Shaping a minibinder against a RimI-like acetylase

We start from a 65-residue minibinder that lays two helices and a tail against its target, a ribosomal protein S18 acetylase RimI-like enzyme from Rhodospirillales.

Starting design: RPSLAERALAFALRFVRAKGDPDVRRRYDRLASTEFASDDDFFLAFMEFMSRFFSPDVMRGPPFR

Target: MQPATESAQPLIRTARASDAGGIARVHVESWVDAYAGLLPDAHLIRLRPQAQIASWDRRLASLAGRAGTLVAASEDEIVGFAHFGMSRDTQGHEESAGEVFMLYVATDWRDQGIGRSLLRHGFAALQLGGASGAEVWCLAENRAAIGFYQRLGGRRLPVARLERVGGADFPVIGYHWELPALQ

In silico complex, binder last:
């Protein structure tokens, strides 16, 4: 489990408008691998991606979109990203909470601390913006993500939900941190 | 080994076939046959294609690490 680049780690920085294509590439990789590996072929026929995924160049055209997006960059290559903002659903929370909506690392760069670094910087940005807590949501079947969030001190939210994907329902669970976290 | 672009197109073709809509198929064929200046341009166009012709279902927390 050694780093892919012994002399340098990917740089975590705020996204630029020019990052839209690289972000789209990492997103497509993670999305295709996740759904192909977790869903039977019958469910794949009904799968529908999120509309917001398809507008990275529009999302990154605005200051707000860039401020809510971090990338991990290895020289000229985007190898991971996080997208975050204020939660639209505060289940398990009493106040406005931040949410990390997307956290993806390119397959060949996983297990090298990049996900943790993206999450830490995203939490710091949410706290600077006024959030007192942050949450993430993942498929209940995603053991790797569950282990990752638990190792990072995430506390399971008491409400599980069903998410409809391609005409099938999938359980999702949430994790929460009080901010500051992951210092 | 197939490239990410090839895997993405194979995945999308499953949706296109399931829809059975000739207009969606023509647009898919156009996407698949276009020479993009970069892989990044392809992936932007690919995501726009997927979102344009398929209603979004929200799925929170996809796998990552």
């Amino acid at each position: 489990m050694q780093p892919a680049t012994e002399s340098a780690q990917p740089l975590i920085r705020t996204a630029r408008a020019s990052d839209a294509g690289g972000i789209a590439r990492v997103h497509v990789e993670s999305w295709v691998d996740a759904y192909a590996g977790l869903l039977p072929d019958a469910h794949l026929i009904r799968l529908r991606p999120q509309a917001q995924i398809a507008s990275w160049d529009r999302r990154l055209a605005s200051l707000a979109g860039r401020a809510g997006t971090l990338v991990a960059a290895s020289e000229d290559e985007i190898v991971g990203f996080a997208h975050f903002g204020m939660s639209r659903d505060t289940q398990g929370h009493e106040e406005s909470a931040g949410e990390v909506f997307m956290l993806y690392v390119a397959t060949d760069w996983r297990d090298q601390g990049i996900g943790r670094s993206l999450l830490r910087h995203g939490f710091a940005a949410l706290q600077l913006g006024g959030a007192s807590g942050a949450e993430v949501w993942c498929l209940a079947e995603n053991r790797a993500a569950i282990g990752f969030y638990q190792r990072l001190g995430g506390r399971r939210l008491p409400v599980a939900r069903l998410e409809r994907v391609g005409g099938a329902d999938f359980p999702v669970i949430g994790y929460h941190w009080e901010l500051p976290a992951l210092q | 080994r197939p490239s990410l672009a090839e895997r993405a197109l194979a995945f999308a073709l499953r949706f296109v076939r399931a829809k059975g809509d000739p207009d969606v198929r023509r647009r898919y064929d156009r996407l698949a046959s276009t020479e993009f200046a970069s892989d990044d341009d392809f992936f932007l166009a690919f995501m726009e294609f997927m979102s344009r012709f398929f209603s979004p279902d929200v799925m929170r927390g996809p796998p990552f690490r």

The binder's first helix sets F11 against target W31, V32 and Y35. Its third lays F43, L44 and M47 along the target helix running through A20 to V28, while binder D40 pairs with target R25. Structures and binding changes alike are computed, not measured. Each trial is compared with the parent, the best design so far.

Is there any binding benefit from L44E+D57Y? None; it is a predicted liability. In the parent, L44 rests on target A20, G21 and A24, and binder D57 meets target R164. Glutamate may suit that nonpolar patch poorly, but the variant cannot be placed reliably and neither swap is tested alone.

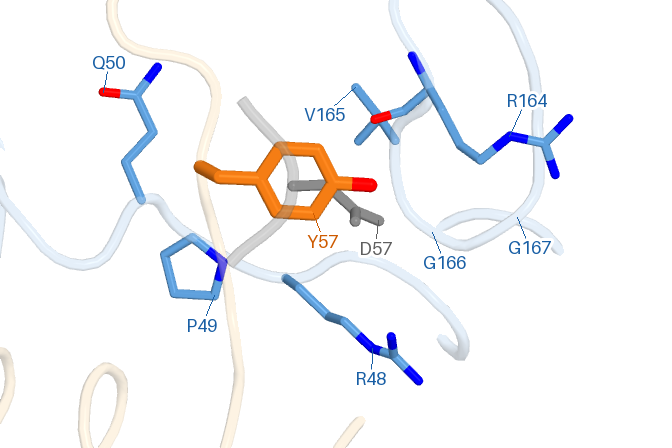
D57Y overlaid on the parent's pose, with the old side chain gray, the new one orange, and target residues including R48 and R164 blue. Only one of the repeated predictions is pictured each time, with dashes for its possible hydrogen bonds; some don't hold up in repeat predictions, and the text doesn't count them.

Does M47V+P63L improve complementarity with the target? No, predicted binding worsens sharply, and no dependable pose emerges. The parent's M47 lies against target A24, H27 and V28, whereas its P63 only grazes target Y104 and N142. Short, branched valine may lack methionine's reach.

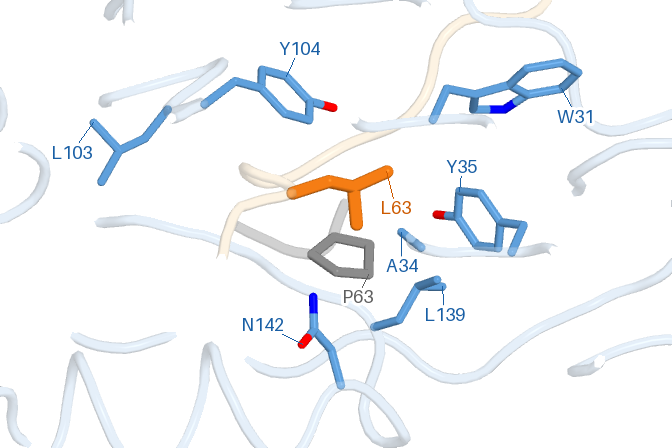
P63L near target Y104, L139 and N142.

Does the D57N+M59I variant hold the target more tightly? Seemingly not; its modelled grip stays similar. Binder position 57 lets go of target R164, while position 59, previously unengaged, meets target L38 and L139 and makes a backbone hydrogen bond to target Y104. Gain and loss may cancel, and neither swap is kept.

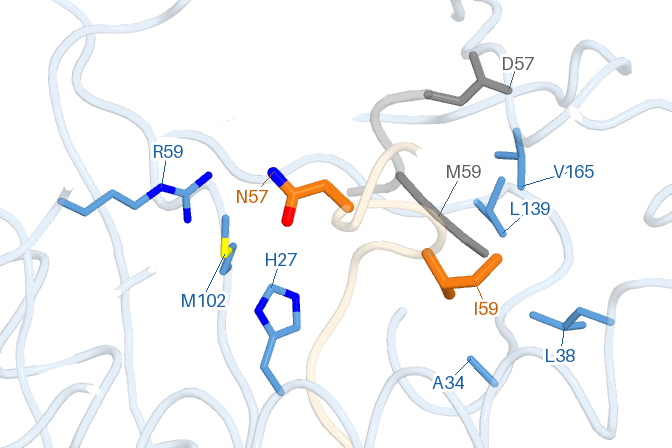
D57N+M59I, with the parent overlaid on the new pose, near target L38, L139 and V165.

Does binding gain anything from S51T+D57E? No predicted benefit, and no harm. Binder position 51 trades a faint touch on target Q50 and A51 for one on I53. Position 57 leaves target R164, and binder F11 leaves target V32. These contacts appear dispensable, and the parent stays.

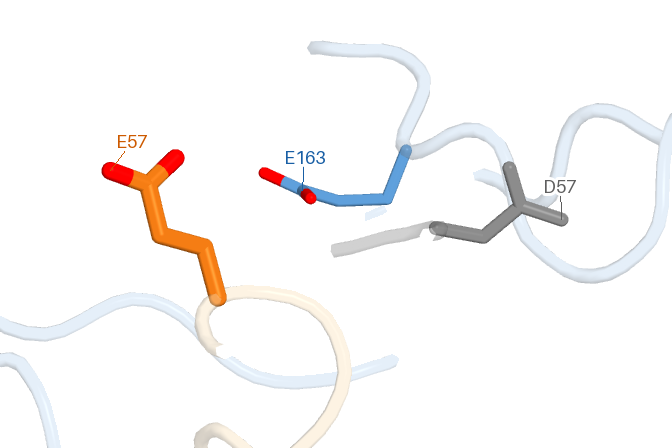
D57E, with the parent overlaid on the new pose, and target E163.

Does F11N+S51V make a better fit? No, predicted binding is far worse, and the pose is uncertain. The parent's S51 hardly reaches the target, but its F11 nestles against target W31, V32 and Y35. Putting small, polar asparagine on that hydrophobic surface is the likelier cost.

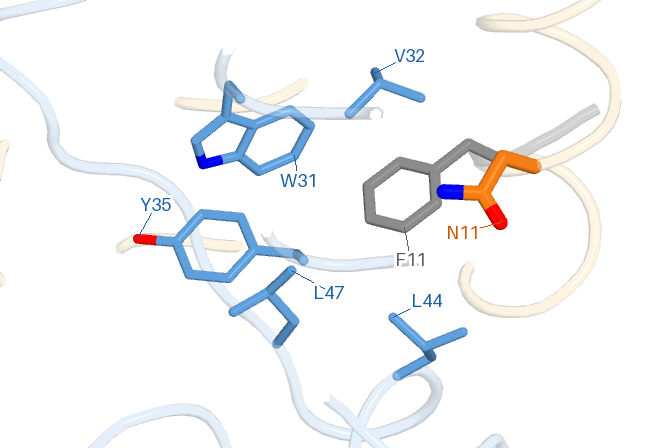
F11N overlaid on the parent's pose, near target W31, V32 and Y35.

Does F15Y+P62V tighten the hold? Apparently not; the computed grip is much the same. Binder Y15 keeps target L47 and adds L44, V62 settles on target Y104, which proline only brushed, and binder E48 gains a hydrogen bond to target Q52. The contacts do not explain the lack of gain, and the swaps are dropped.

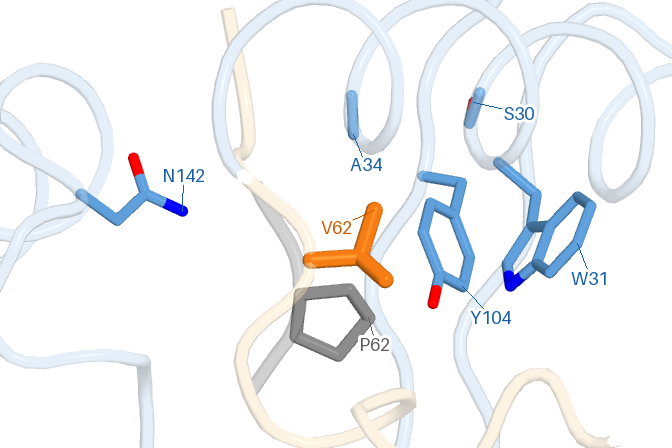
P62V near target Y104 and N142.

Any binding benefit from F43R+F64R? None; it is a large predicted liability, with no trustworthy pose. In the parent, F43 covers target A24, R25 and V28, and F64 leans on target Y104. Arginine at 43 may be repelled by target R25, though the tail swap could also contribute.

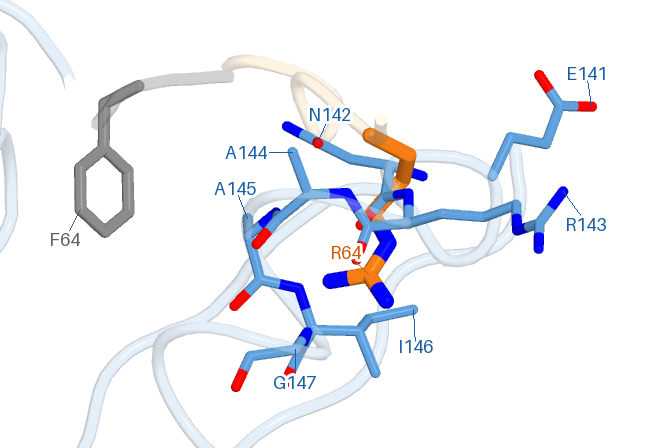
F64R overlaid on the parent's pose, near target N142, R143 and A144.

Does F53N+S55G improve complementarity? Yes, predicted binding improves, and this becomes the parent. Binder position 53 has no lasting contact either way, and position 55 eases off target R48. Nearby, binder V58 and M59 gain backbone hydrogen bonds to target W31 and H27 respectively, and M59 meets target V28, although F11 loses target V32. Glycine's flexibility may let the tail settle, but the swaps' effects cannot be separated.

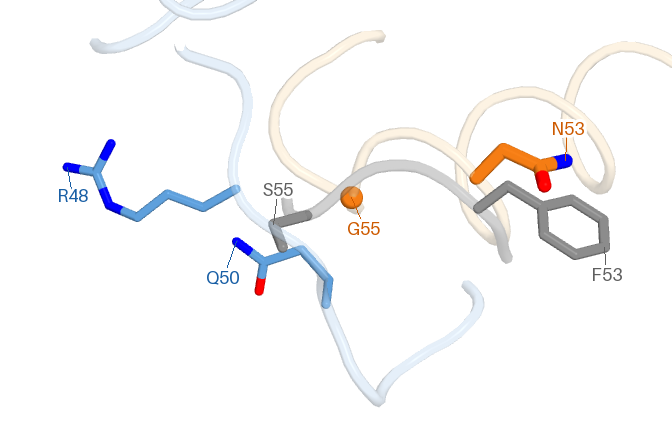
F53N+S55G with target R48 and Q50.

Does the F15L+P63R variant hold on more tightly? Seemingly yes, by prediction, and both swaps carry forward. Binder position 15 shifts from target W31, L44 and L47 to D41, L44 and I45. R63 keeps proline's contact with target W137 and adds salt bridges to target E99 and E163. That acidic pair plausibly rewards a positive charge despite target R161 nearby, though leucine may help too.

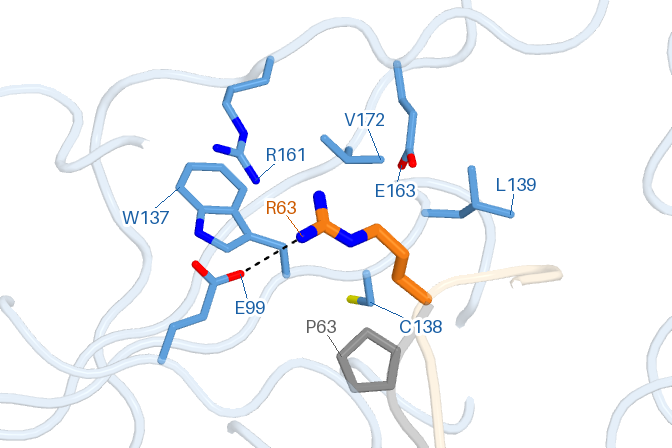
P63R among target E99, W137, R161 and E163.

Is anything gained from F11Y+L44R? No, it is a predicted liability. Y11 keeps target W31 and adds V32 and A36. Binder R44 forms a salt bridge with target D57 but gives up leucine's contact with target A24. Farther off, binder R63 loses target E99, and R65 approaches the like-charged target R88. These costs may outweigh the gains.

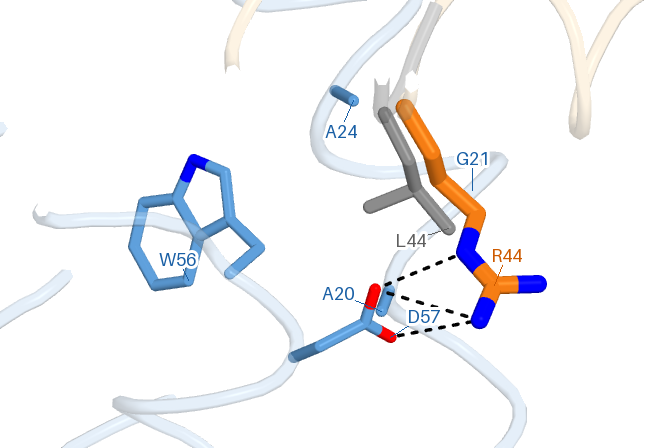
L44R near target A20, G21, A24 and D57.

Does L15M+M47E improve the fit? No, predicted binding falls steeply, and the binder's placement is unresolved. The parent's L15 touches target D41, L44 and I45, and its M47 sits among target A24, H27, V28 and W56. Position 15 stays hydrophobic, so burying a charge at 47 is the likelier problem.

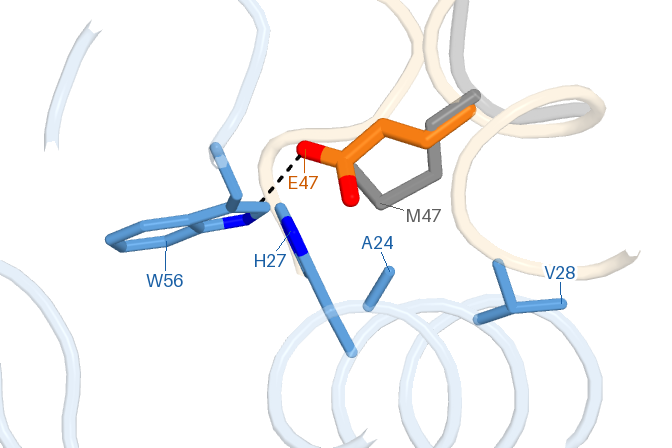
M47E among target A24, H27, V28 and W56.

Does F11I+F43G give a firmer hold? Seemingly yes; the modelled grip tightens, making this the parent. Where F11 touched only target W31, I11 also reaches V32 and Y35. G43 nearly abandons target A24, R25 and V28, but binder L4, D39 and D40 gain contacts with target V28, R25 and G22 respectively. Removing the ring may let the helices settle closer, though either swap could be responsible.

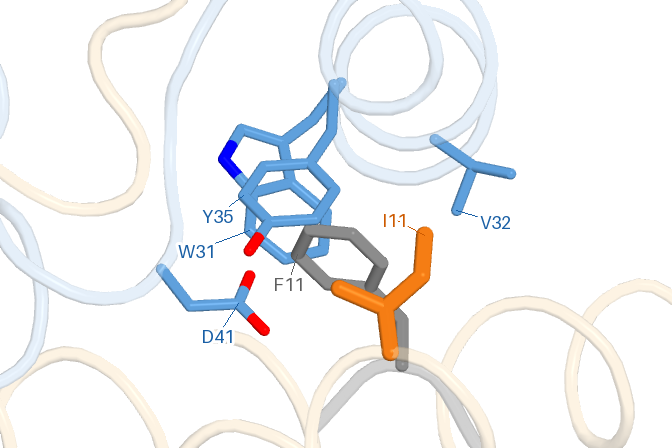
F11I near target W31, V32 and Y35.

Does binding benefit from D40L+F54Y? No, the predicted penalty is large. Binder L40 still touches target G21 and G22, but loses aspartate's salt bridge to target R25 and hydrogen bond to the G22 backbone. Binder position 54 goes from marginal contact to nothing steady. The lost polar bonds probably matter most.

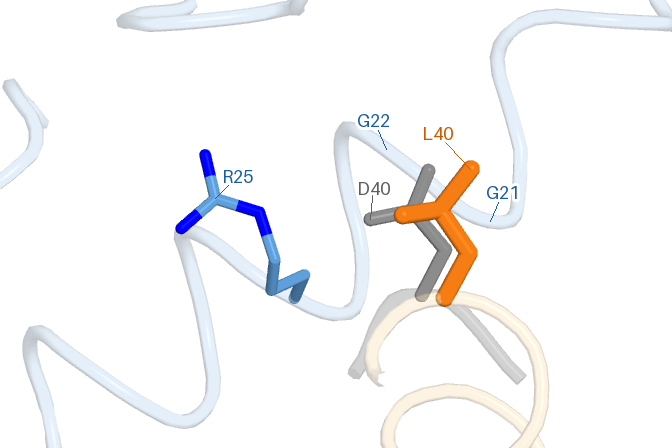
D40L beside target G21, G22 and R25.

Does D40L+L44F make the surfaces more complementary? No, computed binding worsens greatly. The same polar bonds disappear, and binder F44 keeps only target D57, leaving A20, G21 and A24, perhaps because the ring is too bulky. Both variants carrying D40L fare badly, which implicates that swap without isolating it.

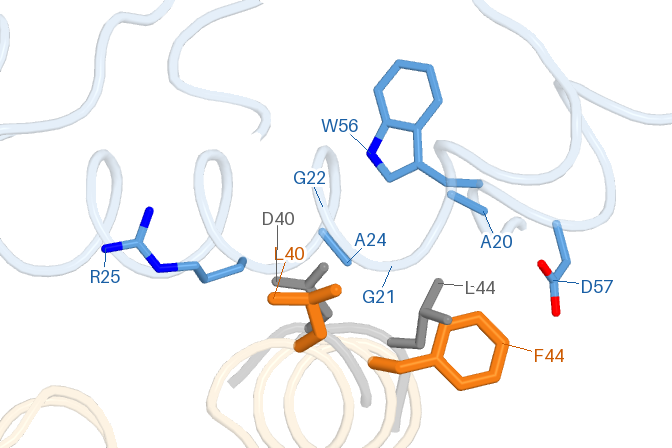
D40L+L44F near target A20, G21, A24, R25 and D57.

Does the M47D+R63G variant cling more tightly? Seemingly not; its predicted grip loosens drastically, leaving no reliable pose. Aspartate brings charge to methionine's largely nonpolar site at target A24, H27, V28 and W56, and glycine cannot replace arginine's salt bridges to target E99 and E163. Either could explain the drop.

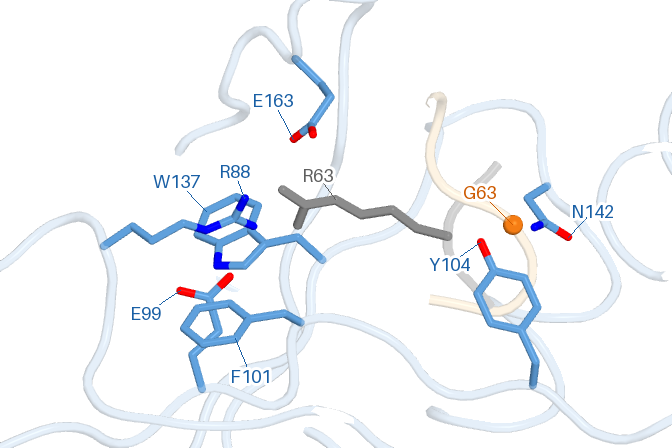
R63G near target E99, W137 and E163.

The best design overall carries F11I+F15L+F43G+F53N+S55G+P63R. Its interface is confidently modelled, and it is predicted to bind far better than the start.

Final design: RPSLAERALAIALRLVRAKGDPDVRRRYDRLASTEFASDDDFGLAFMEFMSRNFGPDVMRGPRFR

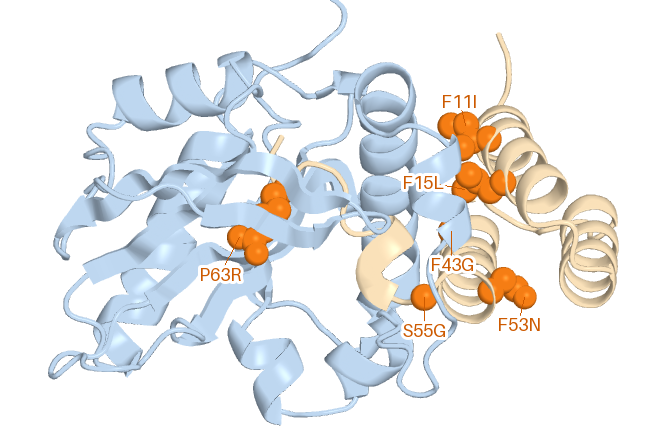
The final complex, with the target pale blue, the binder pale orange, and side chains that differ from the start as orange spheres.

So what does this target want? Since the swaps come in pairs, each preference is an inference. On the binder's first helix, the predictions favor hydrophobic side chains: isoleucine at 11 against target W31, V32 and Y35, and leucine at 15 against target L44 and I45. On the third, they favor aspartate at 40 for target R25 and G22, leucine at 44 over target A20, G21 and A24, and methionine at 47 reaching target H27, V28 and W56. Position 43 can be as small as glycine.

In the tail, they favor glycine at 55, alongside asparagine at nearby 53, backbone hydrogen bonds from 58 and 59, and arginine at 63 for target E99 and E163. They argue against asparagine at 11, leucine at 40, arginine at 43, a charge or ring at 44, and an acidic or short side chain at 47.